# Designing a minibinder against a Clostridium paraputrificum DUF3794 protein

A binder at this site has to cover nonpolar side chains while accommodating the charges around them. The target, a DUF3794 domain-containing protein from Clostridium paraputrificum, presents a surface made mostly of strands, where leucine, isoleucine and tyrosine sit among lysines, aspartates and an arginine.

Target sequence: DDELMLEEDDLGEVRVINNELTVKANIKIFSQDKIDTIKDAYCPKILTDKEIMTDRIVVEGIIKADVLYKTTDEEKNISDIKAEIPFSSALDISGASEGMKSIIRAAVENIDAAIEGNSIAIKVNVILSGKIMDEL

Starting binder, 83 residues: ELEKIDPTMSEEEFKKISEKFKKEAEKEAKEVKTFEELMDMTEERGEAVLSGIGKAKTEKQVGRVIGLLRFLQRVKNEKAKEQ

In silico complex, binder last:
């Protein structure tokens, strides 16, 4: 439910069915800098696209990630590197069918980054929640 | 235009700016109509914070940037749970 949009009296007789799951996504990106330490990893935004099918909602998305790090260079500035991590998943929702209205929300449960040689490995856990509304 | 956050400002200046940043973000989070608008708003505010990361030289200054970014993440996560 995008609760910001729903009103008590907008719908007649309505059945609401929801579910959620954790999606794991990862990427490894090359860094031009020589990295000393990772300072933080942050997720500015998750983009999603959805399609309702029989008994499920299919979701494709892109996790925008940003990793802050300290370089080993003489100029020991803190810098950042951006990544886009694709994912796809499906939420099982018994009773879902084409034509129903649905809402998807994605939130970052956990985002970690680690140095792997000249690369940064980024791992993200996304809590993907969805609901459908069916007028009886 | 959003006020960019300079992590090298004095402790007193940062305290004031940080409180303003958090209050404005929380107020706007209550006013957005969709989750997509929330994501856009927090992304924009995060860029205002991140724009100063290259100026940070001390661990305290880096922590200022990280703390505000983590705050925005908490705002998003709290709204996602309200579904």
């Amino acid at each position: 439910d995008d609760e910001l949009m729903l009103e008590e009296d907008d719908l007649g007789e309505v059945r609401v069915i929801n579910n959620e799951l954790t999606v794991k996504a990862n990427i490894k990106i090359f860094s031009q800098d020589k990295i000393d330490t990772i300072k933080d990893a942050y997720c500015p935004k998750i983009l999603t696209d959805k399609e309702i099918m029989t008994d499920r909602i299919v979701v494709e998305g892109i996790i925008k990630a940003d990793v802050l790090y300290k370089t080993t260079d003489e100029e020991k500035n803190i810098s950042d590197i951006k990544a886009e991590i694709p994912f796809s998943s499906a939420l099982d929702i018994s009773g879902a069918s084409e034509g129903m209205k649905s809402i998807i929300r994605a939130a970052v449960e956990n985002i970690d980054a680690a140095i792997e040689g000249n690369s940064i490995a980024i791992k993200v856990n996304v809590i993907l929640s969805g609901k459908i509304m069916d007028e009886l | 235009e959003l006020e960019k956050i300079d992590p090298t400002m004095s402790e007193e200046e940062f305290k004031k700016i940080s409180e303003k940043f958090k209050k404005e973000a929380e107020k706007e989070a209550k006013e957005v109509k969709t989750f997509e608008e929330l994501m856009d708003m927090t992304e924009e505010r995060g860029e205002a914070v991140l724009s100063g990361i290259g100026k940070a030289k001390t661990e305290k200054q880096v922590g200022r940037v990280i703390g505000l970014l983590r705050f925005l993440q908490r705002v998003k996560n709290e709204k996602a749970k309200e579904q």

All structures here are computed, and outcomes reflect predicted interface scores rather than measured affinities.

The binder meets the target mainly through helices 2 and 3. Each round mutates the template, meaning the best design so far. Target residues are always identified as such, and all others belong to the binder.

## Round 1: L50W

L50, on helix 2, rests against target L68 and D80. With tryptophan here, the design ranks far lower than the template, which stays in place. No reliable binding pose emerges, possibly because the indole ring is too large for the space leucine fills.

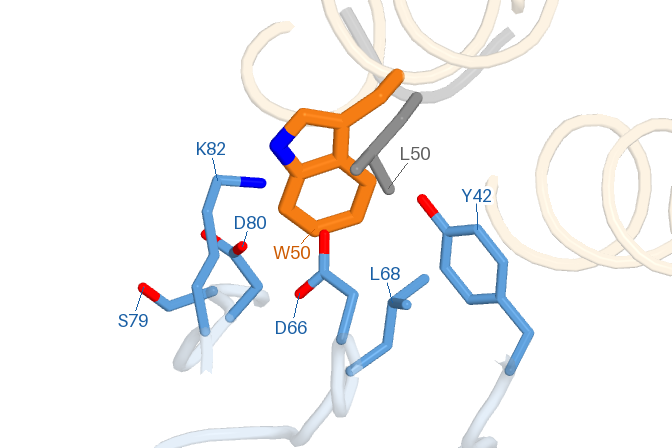
L50W near target Y42, L68 and D80, with the old side chain in gray, the new one in orange and target residues in blue. Dashes in these pictures mark polar contacts in a single prediction; the description keeps to bonds found in a majority of the models.

## Round 2: F35W and L69A

F35 on helix 2 lies against target R105, while L69 on helix 3 covers target Y42 and L68. The double mutant ranks far worse and is dropped. W35 only grazes target A106, and A69 keeps target Y42 but loses target L68. Lost nonpolar packing is a likely cause, though this round cannot separate the mutations.

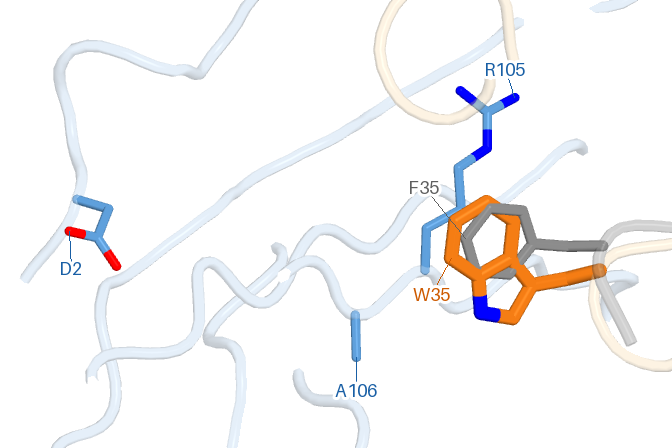
F35W with target D2, R105 and A106.

## Round 3: G46L and Q83H

G46 on helix 2 scarcely reaches target Y42. The terminal Q83 contacts target R105 and hydrogen-bonds to target S129. Together the mutations are predicted to weaken binding greatly, and neither is kept. L46 meets target P44, H83 skims target R105, and the pose shifts, breaking contacts with target K39 and D40. Added bulk at position 46 may push the binder aside.

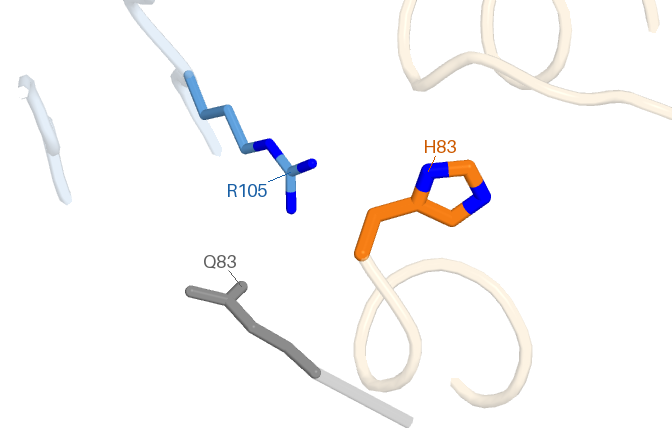
Q83H beside target R105, with the old binder laid onto the new pose.

## Round 4: L69P

Proline replaces the leucine that covers target Y42 and L68. The variant is far inferior by the score and is discarded. It cannot be placed on the target with confidence. Proline lacks the amide hydrogen that a helix needs, so it probably distorts helix 3 as well as removing packing.

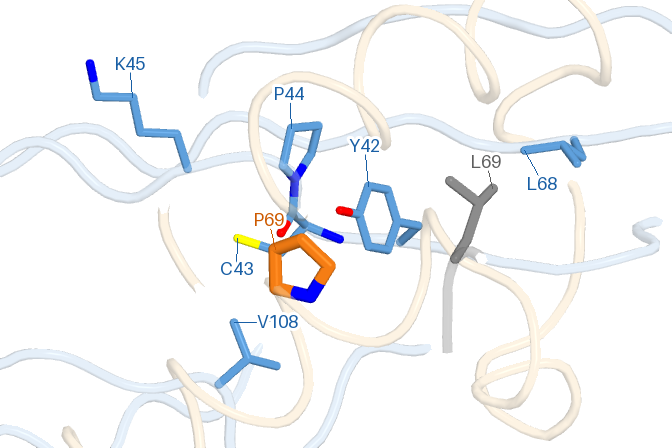
L69P laid onto the template's pose, near target Y42, P44 and L68.

## Round 5: E59D and A80T

On helix 3, E59 forms a salt bridge with target K39, and A80 brushes target R105 and A107. The rank is about the same, so the template stands. The shorter D59 loses the bridge, while T80 fits more closely against target R105 and A107. Loss and gain may cancel, or both may matter little.

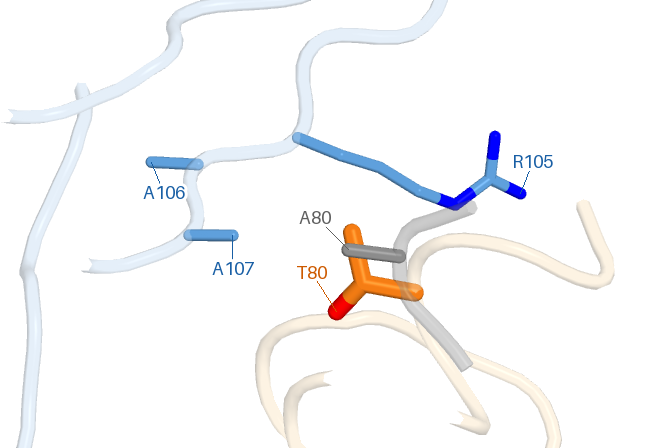
A80T with target R105, A106 and A107.

## Round 6: T34I and L72A

T34, in a loop, lightly touches target D2, and L72 on helix 3 has no consistent target contact. This pair ranks far lower and is set aside. Neither new side chain engages the target, and hydrogen bonds elsewhere are both gained and lost. The contacts do not explain the drop, which might stem from the binder's own fold.

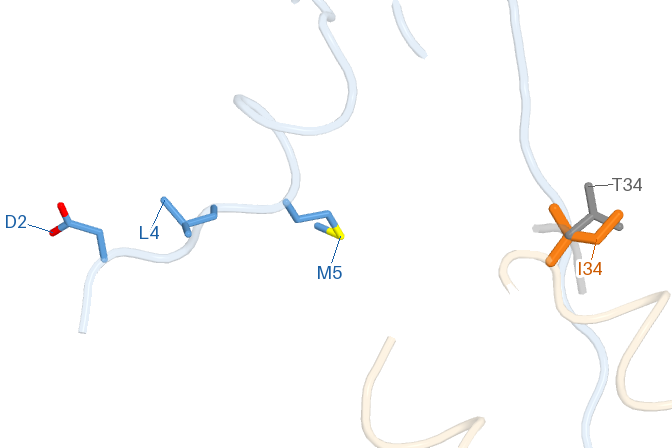
T34I near target D2, L4 and M5.

## Round 7: I53R

I53 on helix 2 nestles against target L68 and I78. Arginine is predicted to weaken binding sharply, so isoleucine stays. The variant has no dependable pose, plausibly because a long, charged side chain suits this nonpolar patch poorly.

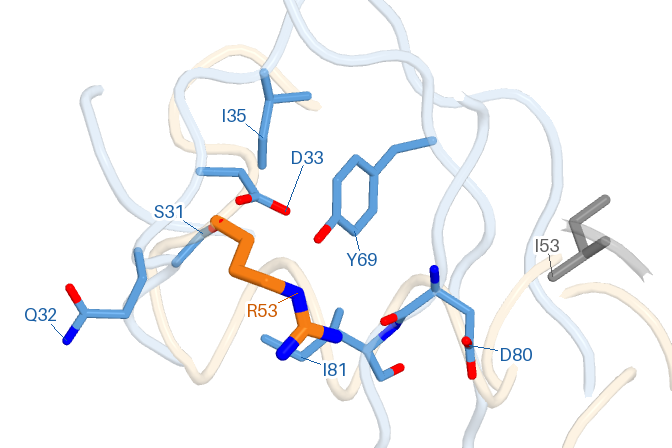
I53R laid onto the template's pose, with target residues including D33, Y69 and D80.

## Round 8: I53Q and I66V

I53 contacts target L68 and I78, and I66 on helix 3 lies along target K39 and D40. The combination ranks far worse and is not retained. Again the pose is uncertain. A polar residue at position 53 is a reasonable suspect after round 7, but trimming I66 may contribute.

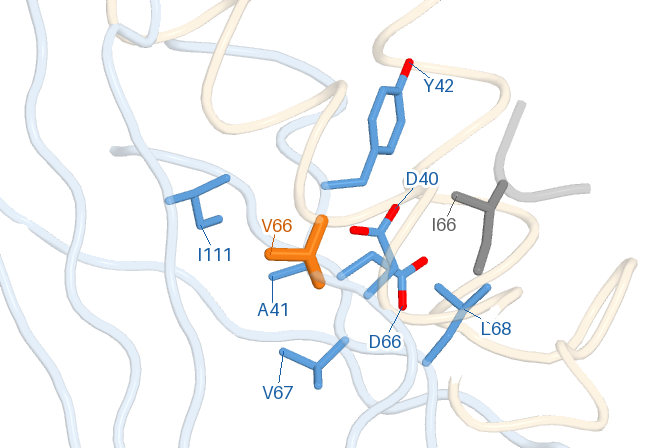
I66V laid onto the template's pose, near target D40, Y42 and L68.

## Round 9: F35W and E82N

F35 leans on target R105, and E82 in the terminal loop sits near the similarly charged target E3. The variant ranks about level with the template, which is retained. W35 now spreads over target D1, L4 and R105 through A107, hydrogen-bonding to the backbone of target A106, while N82 has no lasting contact. Since tryptophan is tolerated here, L69A looks the likelier cause of the drop in round 2.

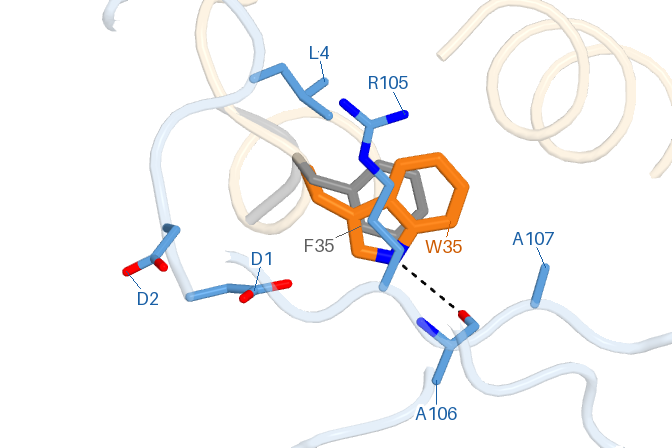
F35W among target D1, L4, R105, A106 and A107.

## Round 10: Q73E

Q73 on helix 3 makes glancing contact with target C43 and V108. Glutamate is inferior by the score and is not adopted. E73 lies against target Y42, and the hydrogen bond between the K79 backbone and target R105 disappears. As the two side chains are similar in size, the likely cost is a partly buried charge without a partner.

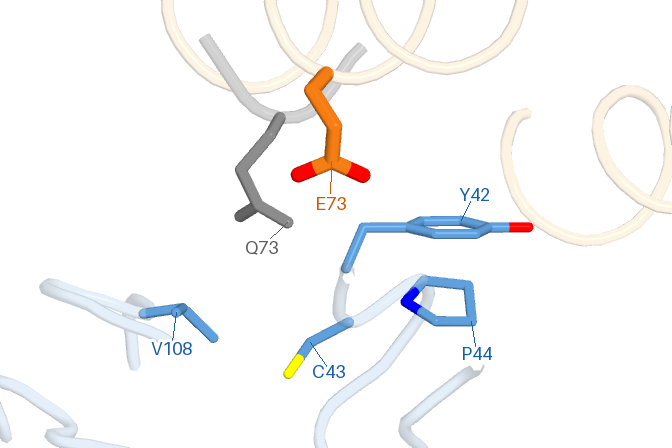
Q73E with target Y42, C43, P44 and V108.

## Round 11: L69I

The leucine over target Y42 and L68 becomes its isomer. Predicted binding is essentially unchanged, and the template keeps leucine. I69 holds only target Y42, and the pose shifts, trading contacts elsewhere. A nonpolar side chain of this size seems sufficient, so losing target L68 cannot by itself explain round 2.

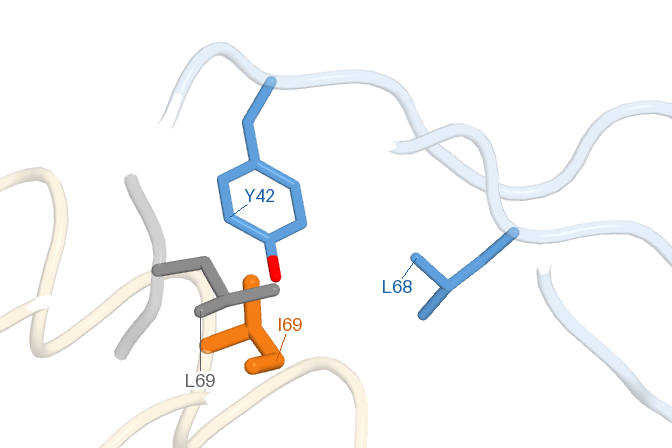
L69I beside target Y42 and L68.

## Round 12: E43P and E82R

E43 on helix 2 forms salt bridges with target K45 and K64, while E82 lies near target E3. The mutant ranks worse and is dropped. P43 still touches target K45 but makes neither bridge, and R82 hardly reaches target E3. Lost charge pairing and a strained helix are both plausible causes.

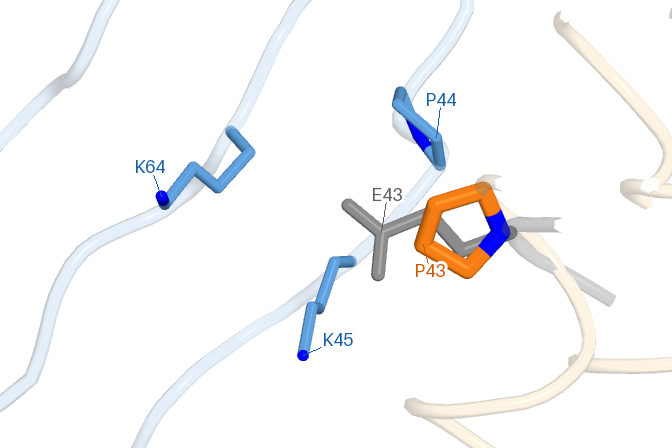
E43P with target P44, K45 and K64.

## Round 13: F35H and E43Q

F35 contacts target R105, and E43 pairs with target K45 and K64. These mutations are predicted to weaken binding, leaving the template as it is. H35 adds a hydrogen bond to the backbone of target A106, while Q43 touches target P44 and K45 without salt bridges. With round 12, this suggests that the charge at position 43 matters, although neither round isolates it.

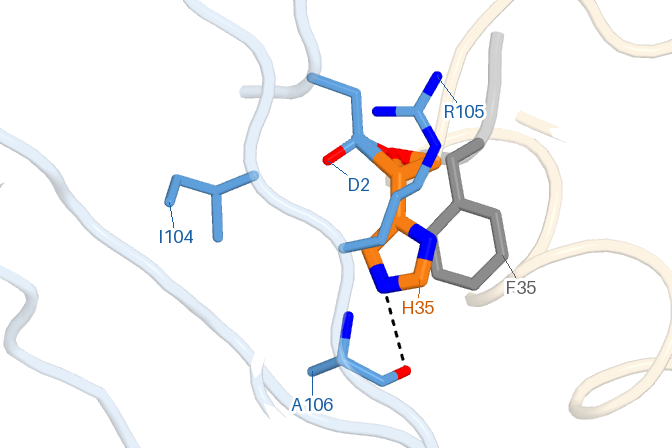
F35H near target D2, I104, R105 and A106.

## Round 14: V75I and Q83N

V75 on helix 3 makes no regular target contact, whereas Q83 engages target R105 and S129. The variant ranks higher and becomes the template. I75 remains off the target, and N83 only grazes target K131. Elsewhere, F35 gains target A106, and Q73 gains target V108 and a hydrogen bond to the backbone of target C43. The helices may seat more closely, but neither mutation can be credited alone.

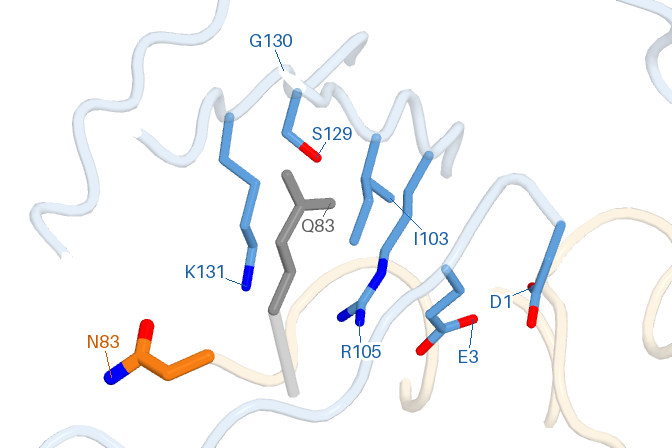
Q83N with target residues including R105, S129 and K131.

## Round 15: F35Y and A80K

In the new template, F35 rests on target R105 and A106, and A80 on target A106 and A107. The pair is far inferior by the score and is rejected. Both positions lose target A106, and Q73 loses its newly gained contacts. A long, positive lysine near target R105 may be unfavorable, though the tyrosine hydroxyl could also interfere.

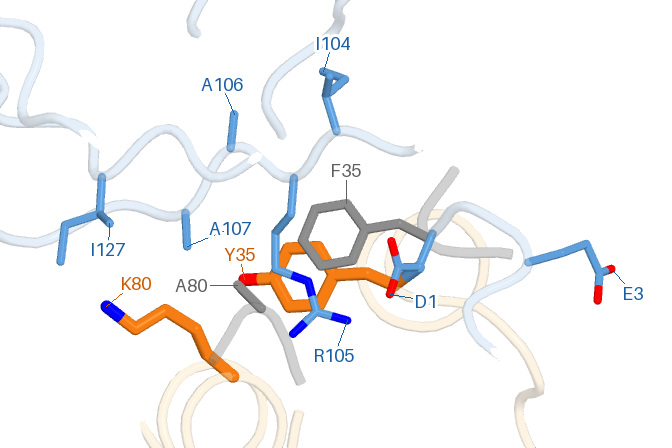
F35Y and A80K near target R105, A106 and A107.

## Round 16: K81R

K81 on helix 3 just reaches target A107. Arginine ranks about equally and is not carried forward. R81 forms a salt bridge with target E20 and lies against target A107 and I127. The cost of desolvating and ordering a flexible side chain may offset these added contacts.

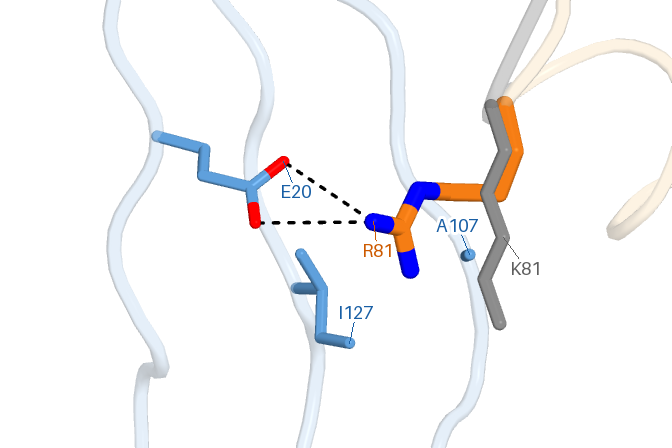
K81R with target E20, A107 and I127.

## Round 17: K76Q

K76 on helix 3 hydrogen-bonds to the backbone of target C43 and P44. Glutamine is predicted to strengthen binding and enters the template. Q76 keeps both bonds, T42 gains one to the backbone of target P44, and F35 and Q73 settle against target I46 and C43, respectively. The K79 backbone bond to target R105 is lost. A neutral amide probably serves the same backbone groups without burying a positive charge near target K45.

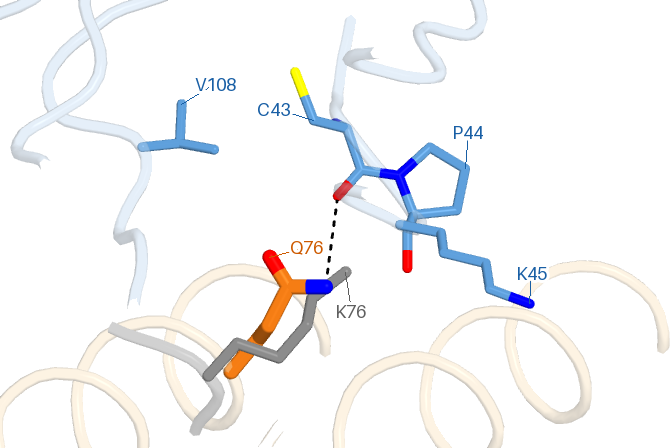
K76Q with target C43, P44, K45 and V108.

## The design with V75I, K76Q and Q83N

The best design overall carries these three mutations and ranks far higher than the starting binder. Its interface is predicted with confidence.

Final sequence: ELEKIDPTMSEEEFKKISEKFKKEAEKEAKEVKTFEELMDMTEERGEAVLSGIGKAKTEKQVGRVIGLLRFLQRIQNEKAKEN

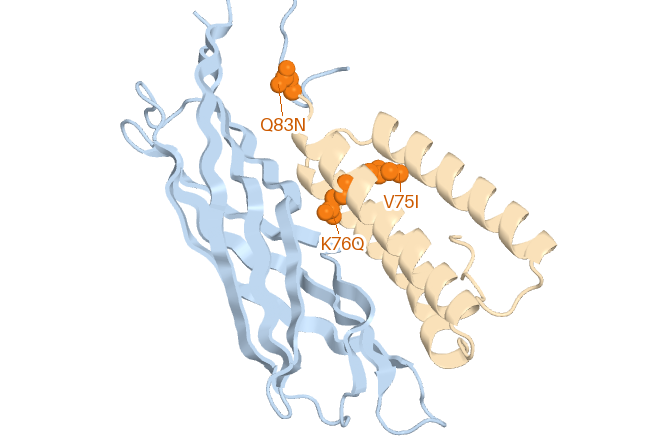
The final complex, with the target in pale blue, the binder in pale orange and the side chains changed by V75I, K76Q and Q83N as orange spheres.

## What this target wants from a binder

The predictions favor medium-sized nonpolar side chains over target Y42, L68 and I78: leucine at position 50, isoleucine at 53, and leucine or isoleucine at 69. They strongly disfavor tryptophan at 50, arginine at 53 and proline at 69.

Along the backbone of target C43 and P44, they favor neutral hydrogen-bonding groups. Glutamine ranks above glutamate at 73 and above lysine at 76. Charge appears useful at 43, where glutamate pairs with target K45 and K64, but an extra salt bridge from position 81 brings no clear gain.

Evidence from paired mutations is less certain. It supports keeping I75 with N83, phenylalanine at 35 (with tryptophan apparently tolerated), and small residues at 46 and 80. It also argues for leaving T34 and L72 alone, since changing both carries a large predicted penalty even though they have little contact with the target.